Substitutions in a nanobody against a Bacteroidota sorting domain protein

The target is a secretion system C-terminal sorting domain-containing protein from unclassified Bacteroidota.

Target sequence: MSYNITFGINVITTGNENIFTEKQNISVFPNPSVTHTTINFSNPNNERFSLIIFNPIGQVVSKIDGIKNNSIRINTKDLKSGVYFFQLQNQYGIAGNGKFIRE

Starting nanobody, numbered sequentially rather than by an antibody scheme: EVQLVESGGGLVQPGGSLRLSCAASDYTFSIYDMGWYRQAPGKGREFVAAILSDGYTVYADSVKGRFTISRDNSKNTVYLQMNSLRAEDTAVYYCAAMTDSGLPGYYWGQGTQVTVSS

Structure prediction before any mutation:
């Protein structure tokens, strides 16, 4: 079994460290976005997530806390055209990430 | 590790054209989304254009219709064709390679100066 996790990876050791072996499946639609996009992800344990969105130069442009569902709709109408980045975080840290295009 | 080297900057009159090049040292260039950014004196860095690994392009509103980004994966090179240049386009232009880190630009070039002046 291979682990293809960009964030949220814990090192597997013989010590006392926690091991997280699952990678979030994240999809973004529509992408490119004009007025909105929806980020879909797995939440089988009903965790609370935060979503942080960064503009093309890495500045935070949105933070949405308290996400309990498995999707979040984002209003992109007032965002400038460009490539945007996001991080999905839970209580353990970054659980997933991605990017979307605003046209 | 990716090294990026920009070239093609210079002095040009308003309404003129320049073509910037960014050569990458990494043979895995084709997997990166690539972008151009710029920074004018006393201002923060600004997004200009991006070209994704699948060829999709996106532009800042201020350059749409005037600038064209392209890539040639066989040469590990990304280009920025800049037409109808204006004084406000004066800046140092930086090439960047974007990783899947959830953050913009992981690898950056040293920049090439573009000056638009009479």
């Amino acid at each position: 079994m291979s682990y293809n996790i960009t964030f949220g990876i814990n090192v597997i050791t013989t010590g006392n460290e926690n091991i997280f072996t699952e990678k979030q499946n994240i999809s973004v639609f529509p992408n490119p976005s004009v007025t909105h996009t929806t980020i879909n992800f797995s939440n089988p344990n009903n965790e609370r997530f935060s979503l942080i969105i960064f503009n093309p130069i890495g500045q935070v442009v949105s933070k949405i806390d308290g996400i309990k569902n498995n999707s979040i709709r984002i209003n992109t109408k007032d965002l400038k055209s460009g490539v945007y980045f996001f991080q999905l975080q839970n209580q353990y840290g970054i659980a997933g990430n991605g990017k979307f295009i605003r046209e | 590790e990716v090294q990026l080297v920009e070239s093609g900057g210079g002095l040009v009159q308003p309404g003129g054209s320049l073509r910037l090049s960014c050569a990458a040292s990494d043979y895995t260039f084709s997997i990166y989304d690539m972008g151009w950014y710029r920074q004018a004196p006393g201002k923060g860095r600004e997004f200009v254009a991006a070209i994704l690994s699948d060829g999709y392009t996106v532009y800042a509103d201020s350059v749409k219709g005037r600038f064209t980004i392209s890539r040639d994966n066989s040469k590990n090179t990304v280009y920025l064709q800049m037409n109808s240049l204006r004084a406000e386009d004066t800046a140092v232009y930086y090439c960047a390679a974007m990783t899947d880190s959830g953050l913009p630009g992981y690898y950056w070039g040293q920049g090439t100066q573009v000056t638009v002046s009479s």

All structures and binding outcomes described here are computed predictions, and none comes from an experiment.

1. In the P104A mutant, the predicted interaction with the target is weakened. In the parent, which is the best design so far, P104 of CDR3 rests against target G58 and F85. With alanine, the binder cannot be placed reliably. Losing the proline ring may cost contact surface or loop rigidity in this parent, which is retained.

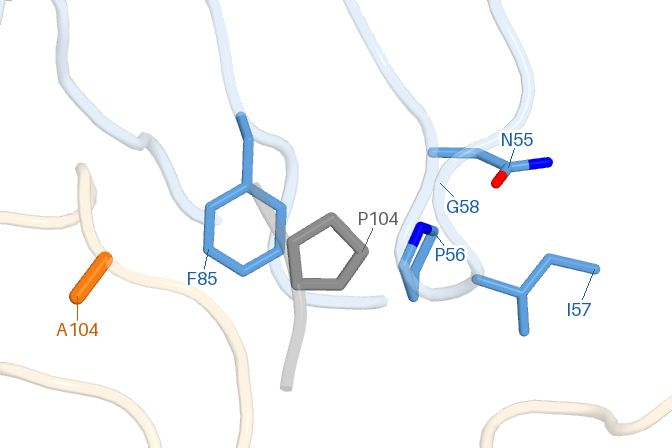
P104A laid onto the parent's pose near target P56, G58 and F85, with the old side chain gray, the new one orange and target residues blue. Throughout, dashed lines are the polar contacts of just the one model drawn; some don't hold up in repeat predictions, and the text doesn't count them.

2. The Y106T mutant's engagement with the target is predicted to intensify greatly. Y106, in CDR3, has no consistent target contact. Threonine lies against target P56, hydrogen bonds to its backbone, and forms a main-chain hydrogen bond with target T6. The pose shifts, bringing binder M98 onto target P56 and binder D100 onto target F85 and K99. Binder F47 leaves target P56, Y56 leaves target I101, and D61 loses its hydrogen bond to target S81. The smaller side chain probably lets CDR3 settle closer. This mutant becomes the parent.

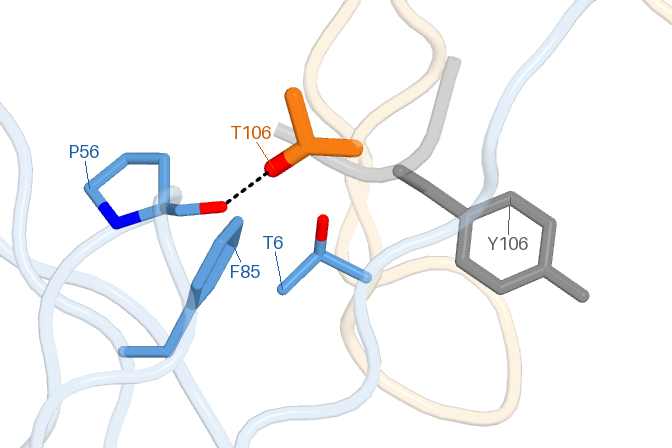
Y106T with target T6, P56 and F85, the old binder laid onto the new pose.

3. The Y107G mutant shows greatly reduced predicted binding. Y107, in CDR3, lies against target I5 in the parent, whereas the glycine mutant has no dependable docking position. Glycine removes the aromatic ring and frees the backbone, so the cause could be lost contact or a less ordered loop. Tyrosine stays.

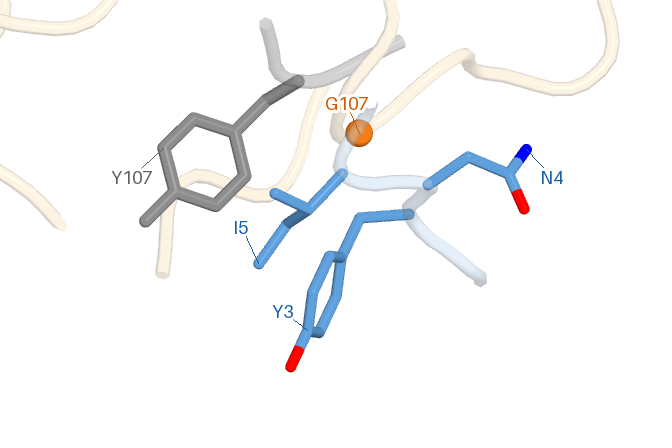
Y107G laid onto the parent's pose, beside target Y3, N4 and I5.

4. With L103E, predicted binding holds about steady versus the parent. The CDR3 leucine only grazes target I94, and glutamate only grazes target N97. A position so lightly engaged can apparently exchange a hydrophobic side chain for a charged one at little cost. The substitution is not carried forward.

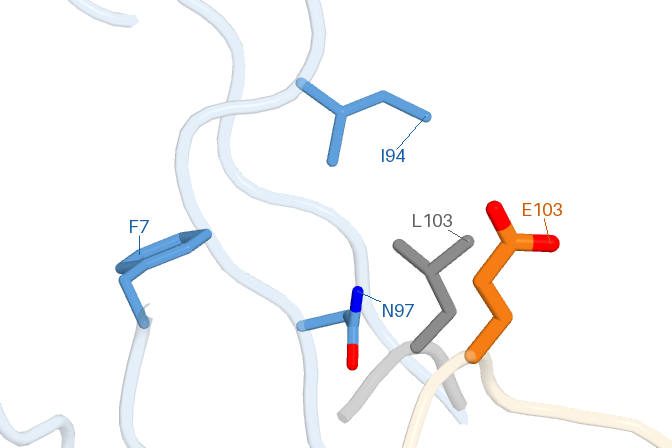
L103E with target F7, I94 and N97.

5. If the binder takes on L52T, its engagement with the target is expected to be enhanced. Leucine and threonine at this CDR2 position both contact target I101. The gains appear elsewhere: binder D33 now lies against target K99, and binder P104 against target Q87. The shorter side chain may keep the contact with the isoleucine while allowing its neighbors a closer approach. This mutant, carrying Y106T and L52T, becomes the parent.

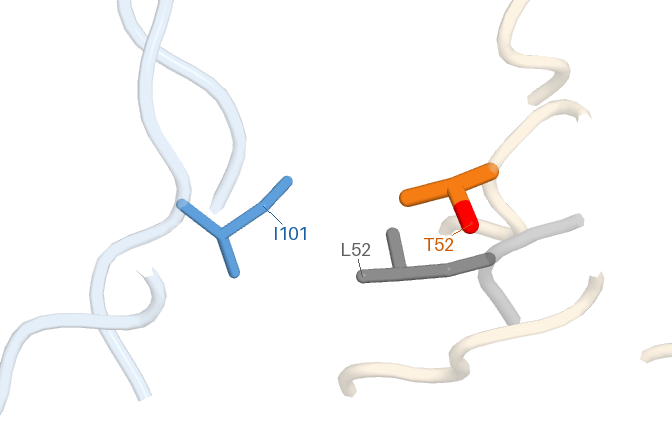
L52T beside target I101.

6. In the Y107F mutant, the predicted interaction is essentially preserved. In the current parent, Y107 just brushes target I9; phenylalanine meets target M1 in a shifted pose. Taken with Y107G, this suggests that the ring matters more than the hydroxyl or any particular target partner. The parent is unchanged.

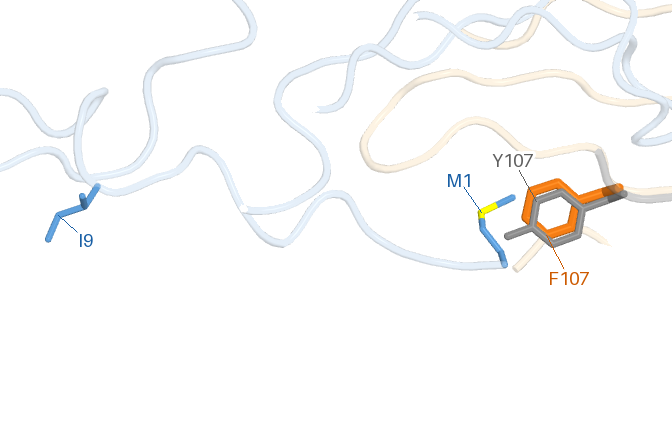
Y107F with target M1 and I9.

7. The Y56R mutant's engagement is predicted to fade. Y56, in CDR2, sits against target P32 and E103 and hydrogen bonds to E103. Arginine might seem a natural partner for that glutamate, but the pose moves and it bonds to the backbone of target N31 instead. A flexible, charged chain seems a poor replacement for a flat ring that offers both packing and a hydroxyl. Tyrosine is kept.

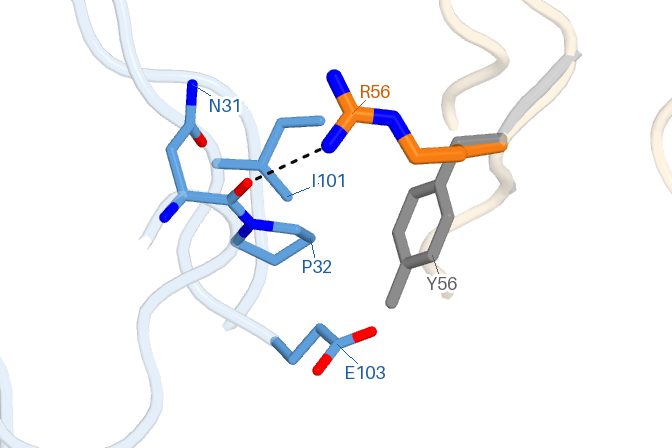
Y56R with target N31, P32, I101 and E103.

8. The T99S mutant shows about the same predicted binding as the parent. T99, in CDR3, makes only glancing contact with target F85, and serine is similarly marginal against target F85 and K99. The threonine methyl group appears to contribute little, and the parent stands.

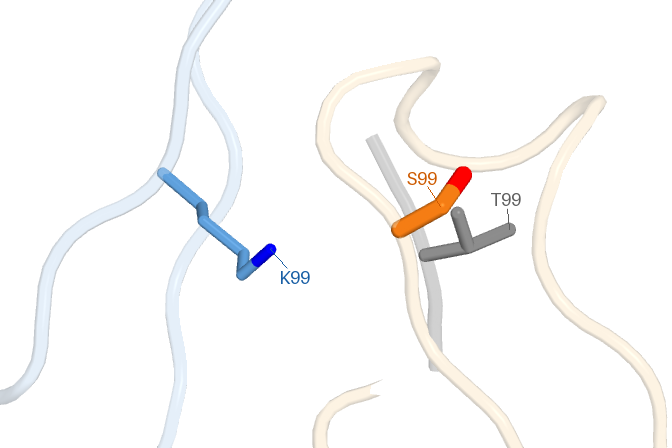
T99S near target K99.

9. With D100R, predicted binding deteriorates versus the parent. D100, in CDR3, lies against target G98 and K99, forming a salt bridge with the lysine and a hydrogen bond to its backbone. Arginine keeps only a faint contact with that lysine. The pose shifts, and binder D33 also loses its packing against it. Replacing an attractive charge pair with two positive charges probably explains the decline. Aspartate is retained.

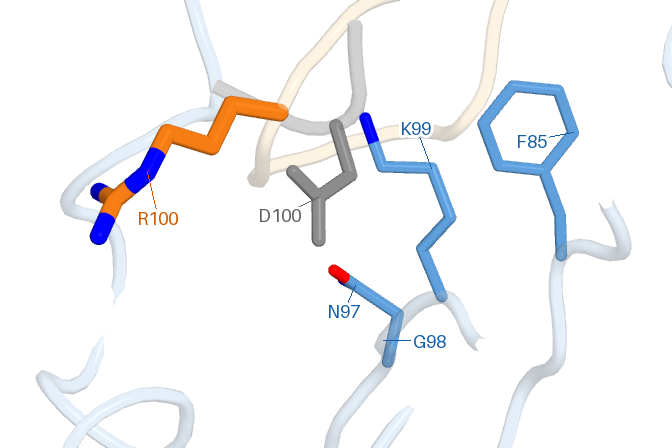
D100R with target F85, N97, G98 and K99.

10. If the binder takes on G102W, its engagement is expected to stay much the same. The backbone of G102, in CDR3, hydrogen bonds to target N97, whereas tryptophan merely skims target F20 and N97. In the shifted pose, the backbone of binder D100 bonds to target N97 instead, and binder Q110 reaches target M1. These gains may offset the loss, but the large ring finds no pocket. The substitution is not adopted.

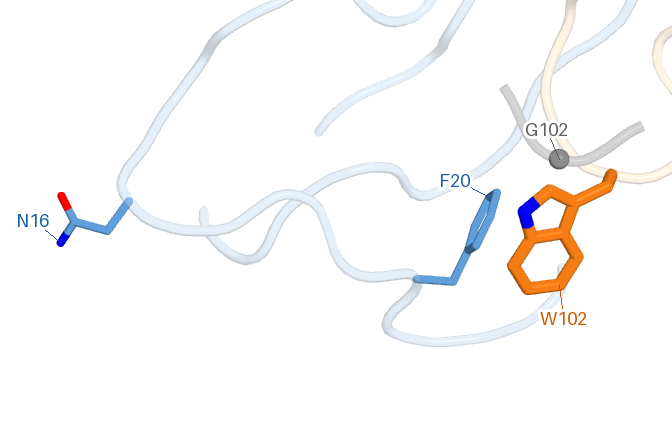
G102W with target N16 and F20.

11. In the Y59S mutant, the predicted interaction is largely preserved. Tyrosine and serine at this CDR2 position both lie at the fringe of the interface, scarcely reaching target S81. Removing the ring therefore seems to sacrifice little. The parent remains as it is.

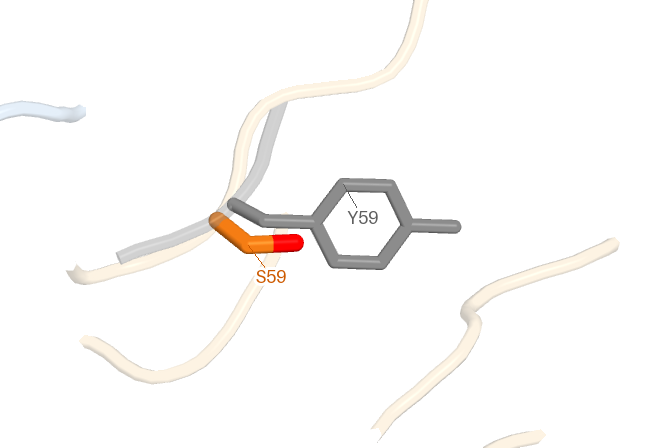
Y59S, with no target residue close enough to be drawn.

12. The M98K mutant's engagement is predicted to fall sharply. M98, in CDR3, nestles against target P56, V83 and F85, and with lysine no reliable arrangement of the complex emerges. The two side chains are similar in length, but lysine would bring a charge into a nonpolar patch, where shedding its water is probably costly. Methionine stays.

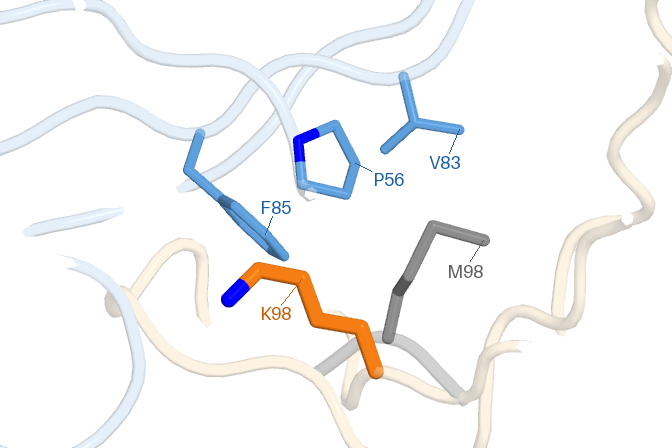
M98K laid onto the parent's pose against target P56, V83 and F85.

13. The M98Y mutant shows reduced predicted binding, though the loss is smaller than with lysine. Tyrosine contacts the same target residues as methionine: P56, V83 and F85. However, binder T52 loses contact with target I101, and binder D100 loses its hydrogen bond to the backbone of target K99. The ring seems to suit the patch chemically while being too bulky or rigid for the surrounding fit. Methionine is again retained.

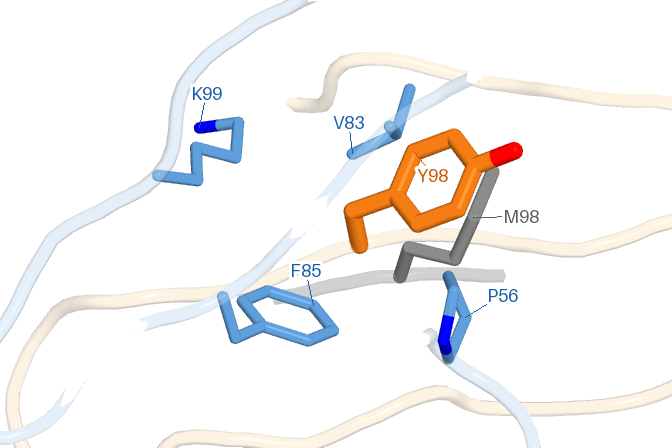
M98Y with target P56, V83, F85 and K99.

14. With P104Q, predicted binding holds roughly steady versus the parent. P104 now contacts target F54, F85, Q87 and N97, while glutamine has no lasting partner. The pose changes, and binder L103 moves onto target P56, G58 and F85. Binder D100 loses its packing against target G98 and K99 and its hydrogen bond to the K99 backbone. The leucine appears to stand in for proline, a rescue not evident with P104A in the starting design. The parent is kept.

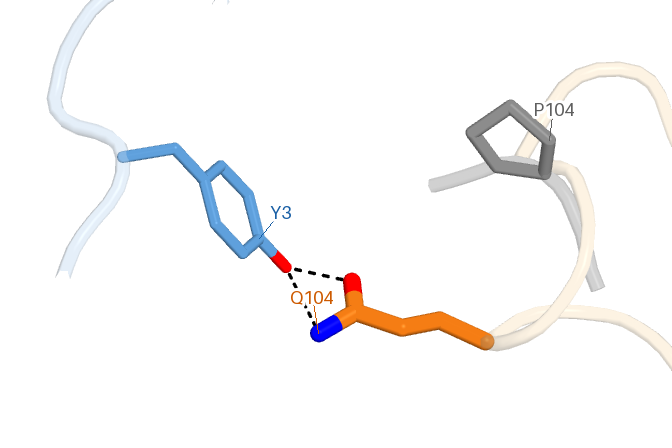
P104Q near target Y3, the old binder laid onto the new pose.

15. If the binder takes on T99E, its engagement is expected to be impaired. Glutamate, like threonine, hardly reaches target F85, but the pose shifts and binder T52 parts from target I101. The local contacts do not explain the loss. Since serine is tolerated, the added length or charge may disturb CDR3. Threonine stays.

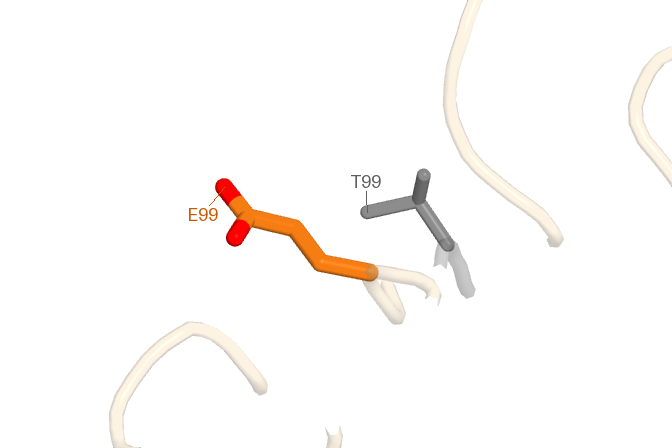
T99E, with no target residue close enough to be drawn.

16. In the L103D mutant, the predicted interaction is about the same. Aspartate exchanges leucine's slight contact with target I94 for packing against target T6, while binder P104 loses target Q87 as the pose shifts. As with L103E, an acidic side chain is accommodated without evident benefit. The substitution is not carried forward.

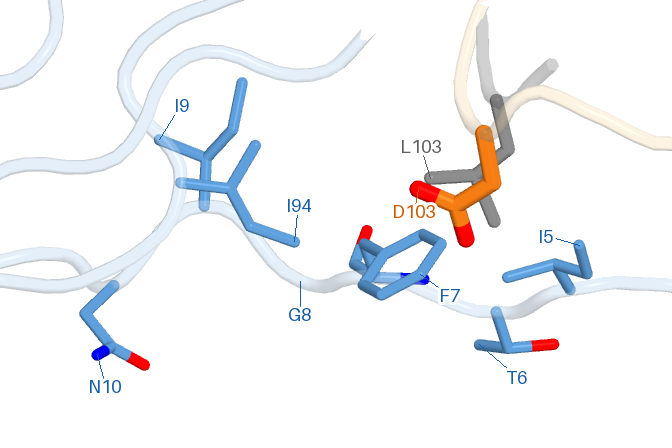
L103D with target T6, F7, I9 and I94.

17. The P104D mutant's engagement is predicted to remain about steady. Aspartate keeps none of proline's regular contacts with target F54, F85, Q87 and N97. The pose again rearranges, placing binder L103 against target F54, P56 and G58. Binder D100 loses its packing and backbone hydrogen bond with target K99, and binder T106 its hydrogen bond to target P56. As in P104Q, the neighboring leucine seems to compensate. The parent is unchanged.

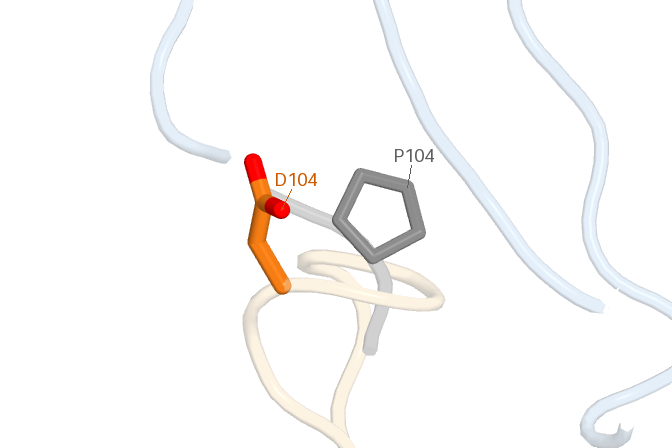
P104D, the old binder laid onto the new pose, with no target residue close enough to be drawn.

The best design overall carries Y106T and L52T. It is predicted to bind far better than the starting nanobody, and its interface is modelled with confidence.

Final sequence: EVQLVESGGGLVQPGGSLRLSCAASDYTFSIYDMGWYRQAPGKGREFVAAITSDGYTVYADSVKGRFTISRDNSKNTVYLQMNSLRAEDTAVYYCAAMTDSGLPGTYWGQGTQVTVSS

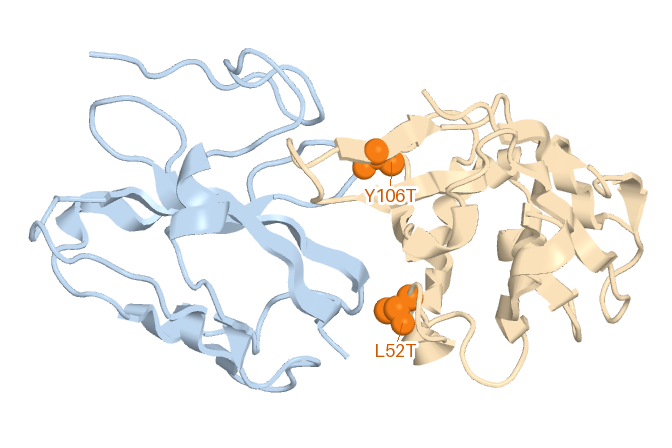
The final complex, with the target pale blue, the binder pale orange and the side chains changed from the start as orange spheres.

The predictions favor a binder that covers the target's nonpolar patch around P56, V83 and F85 with a flexible, uncharged side chain, here M98. Binder P104 covers adjacent target F54 and F85. Polar replacements at 104 are tolerated in the improved parent, apparently because L103 takes over, so changing both positions together would be risky. Binder framework residues Y37, R45 and W108 lie against target I57, and F47 against target S81 and G82, although none was varied.

Around this core, the predictions favor acidic partners for target K99, supplied by binder D33 and D100, and tyrosine at binder 56 against target P32 and E103. Compact threonines do better than the larger original residues at 106, beside target P56, and at 52, beside target I101. An aromatic ring suits position 107, while 59, 102 and 103 tolerate the substitutions tried without predicted gain. The changes to avoid are lysine or tyrosine at 98, arginine at 56 or 100, glutamate at 99, glycine at 107 and, at least in the starting design, alanine at 104.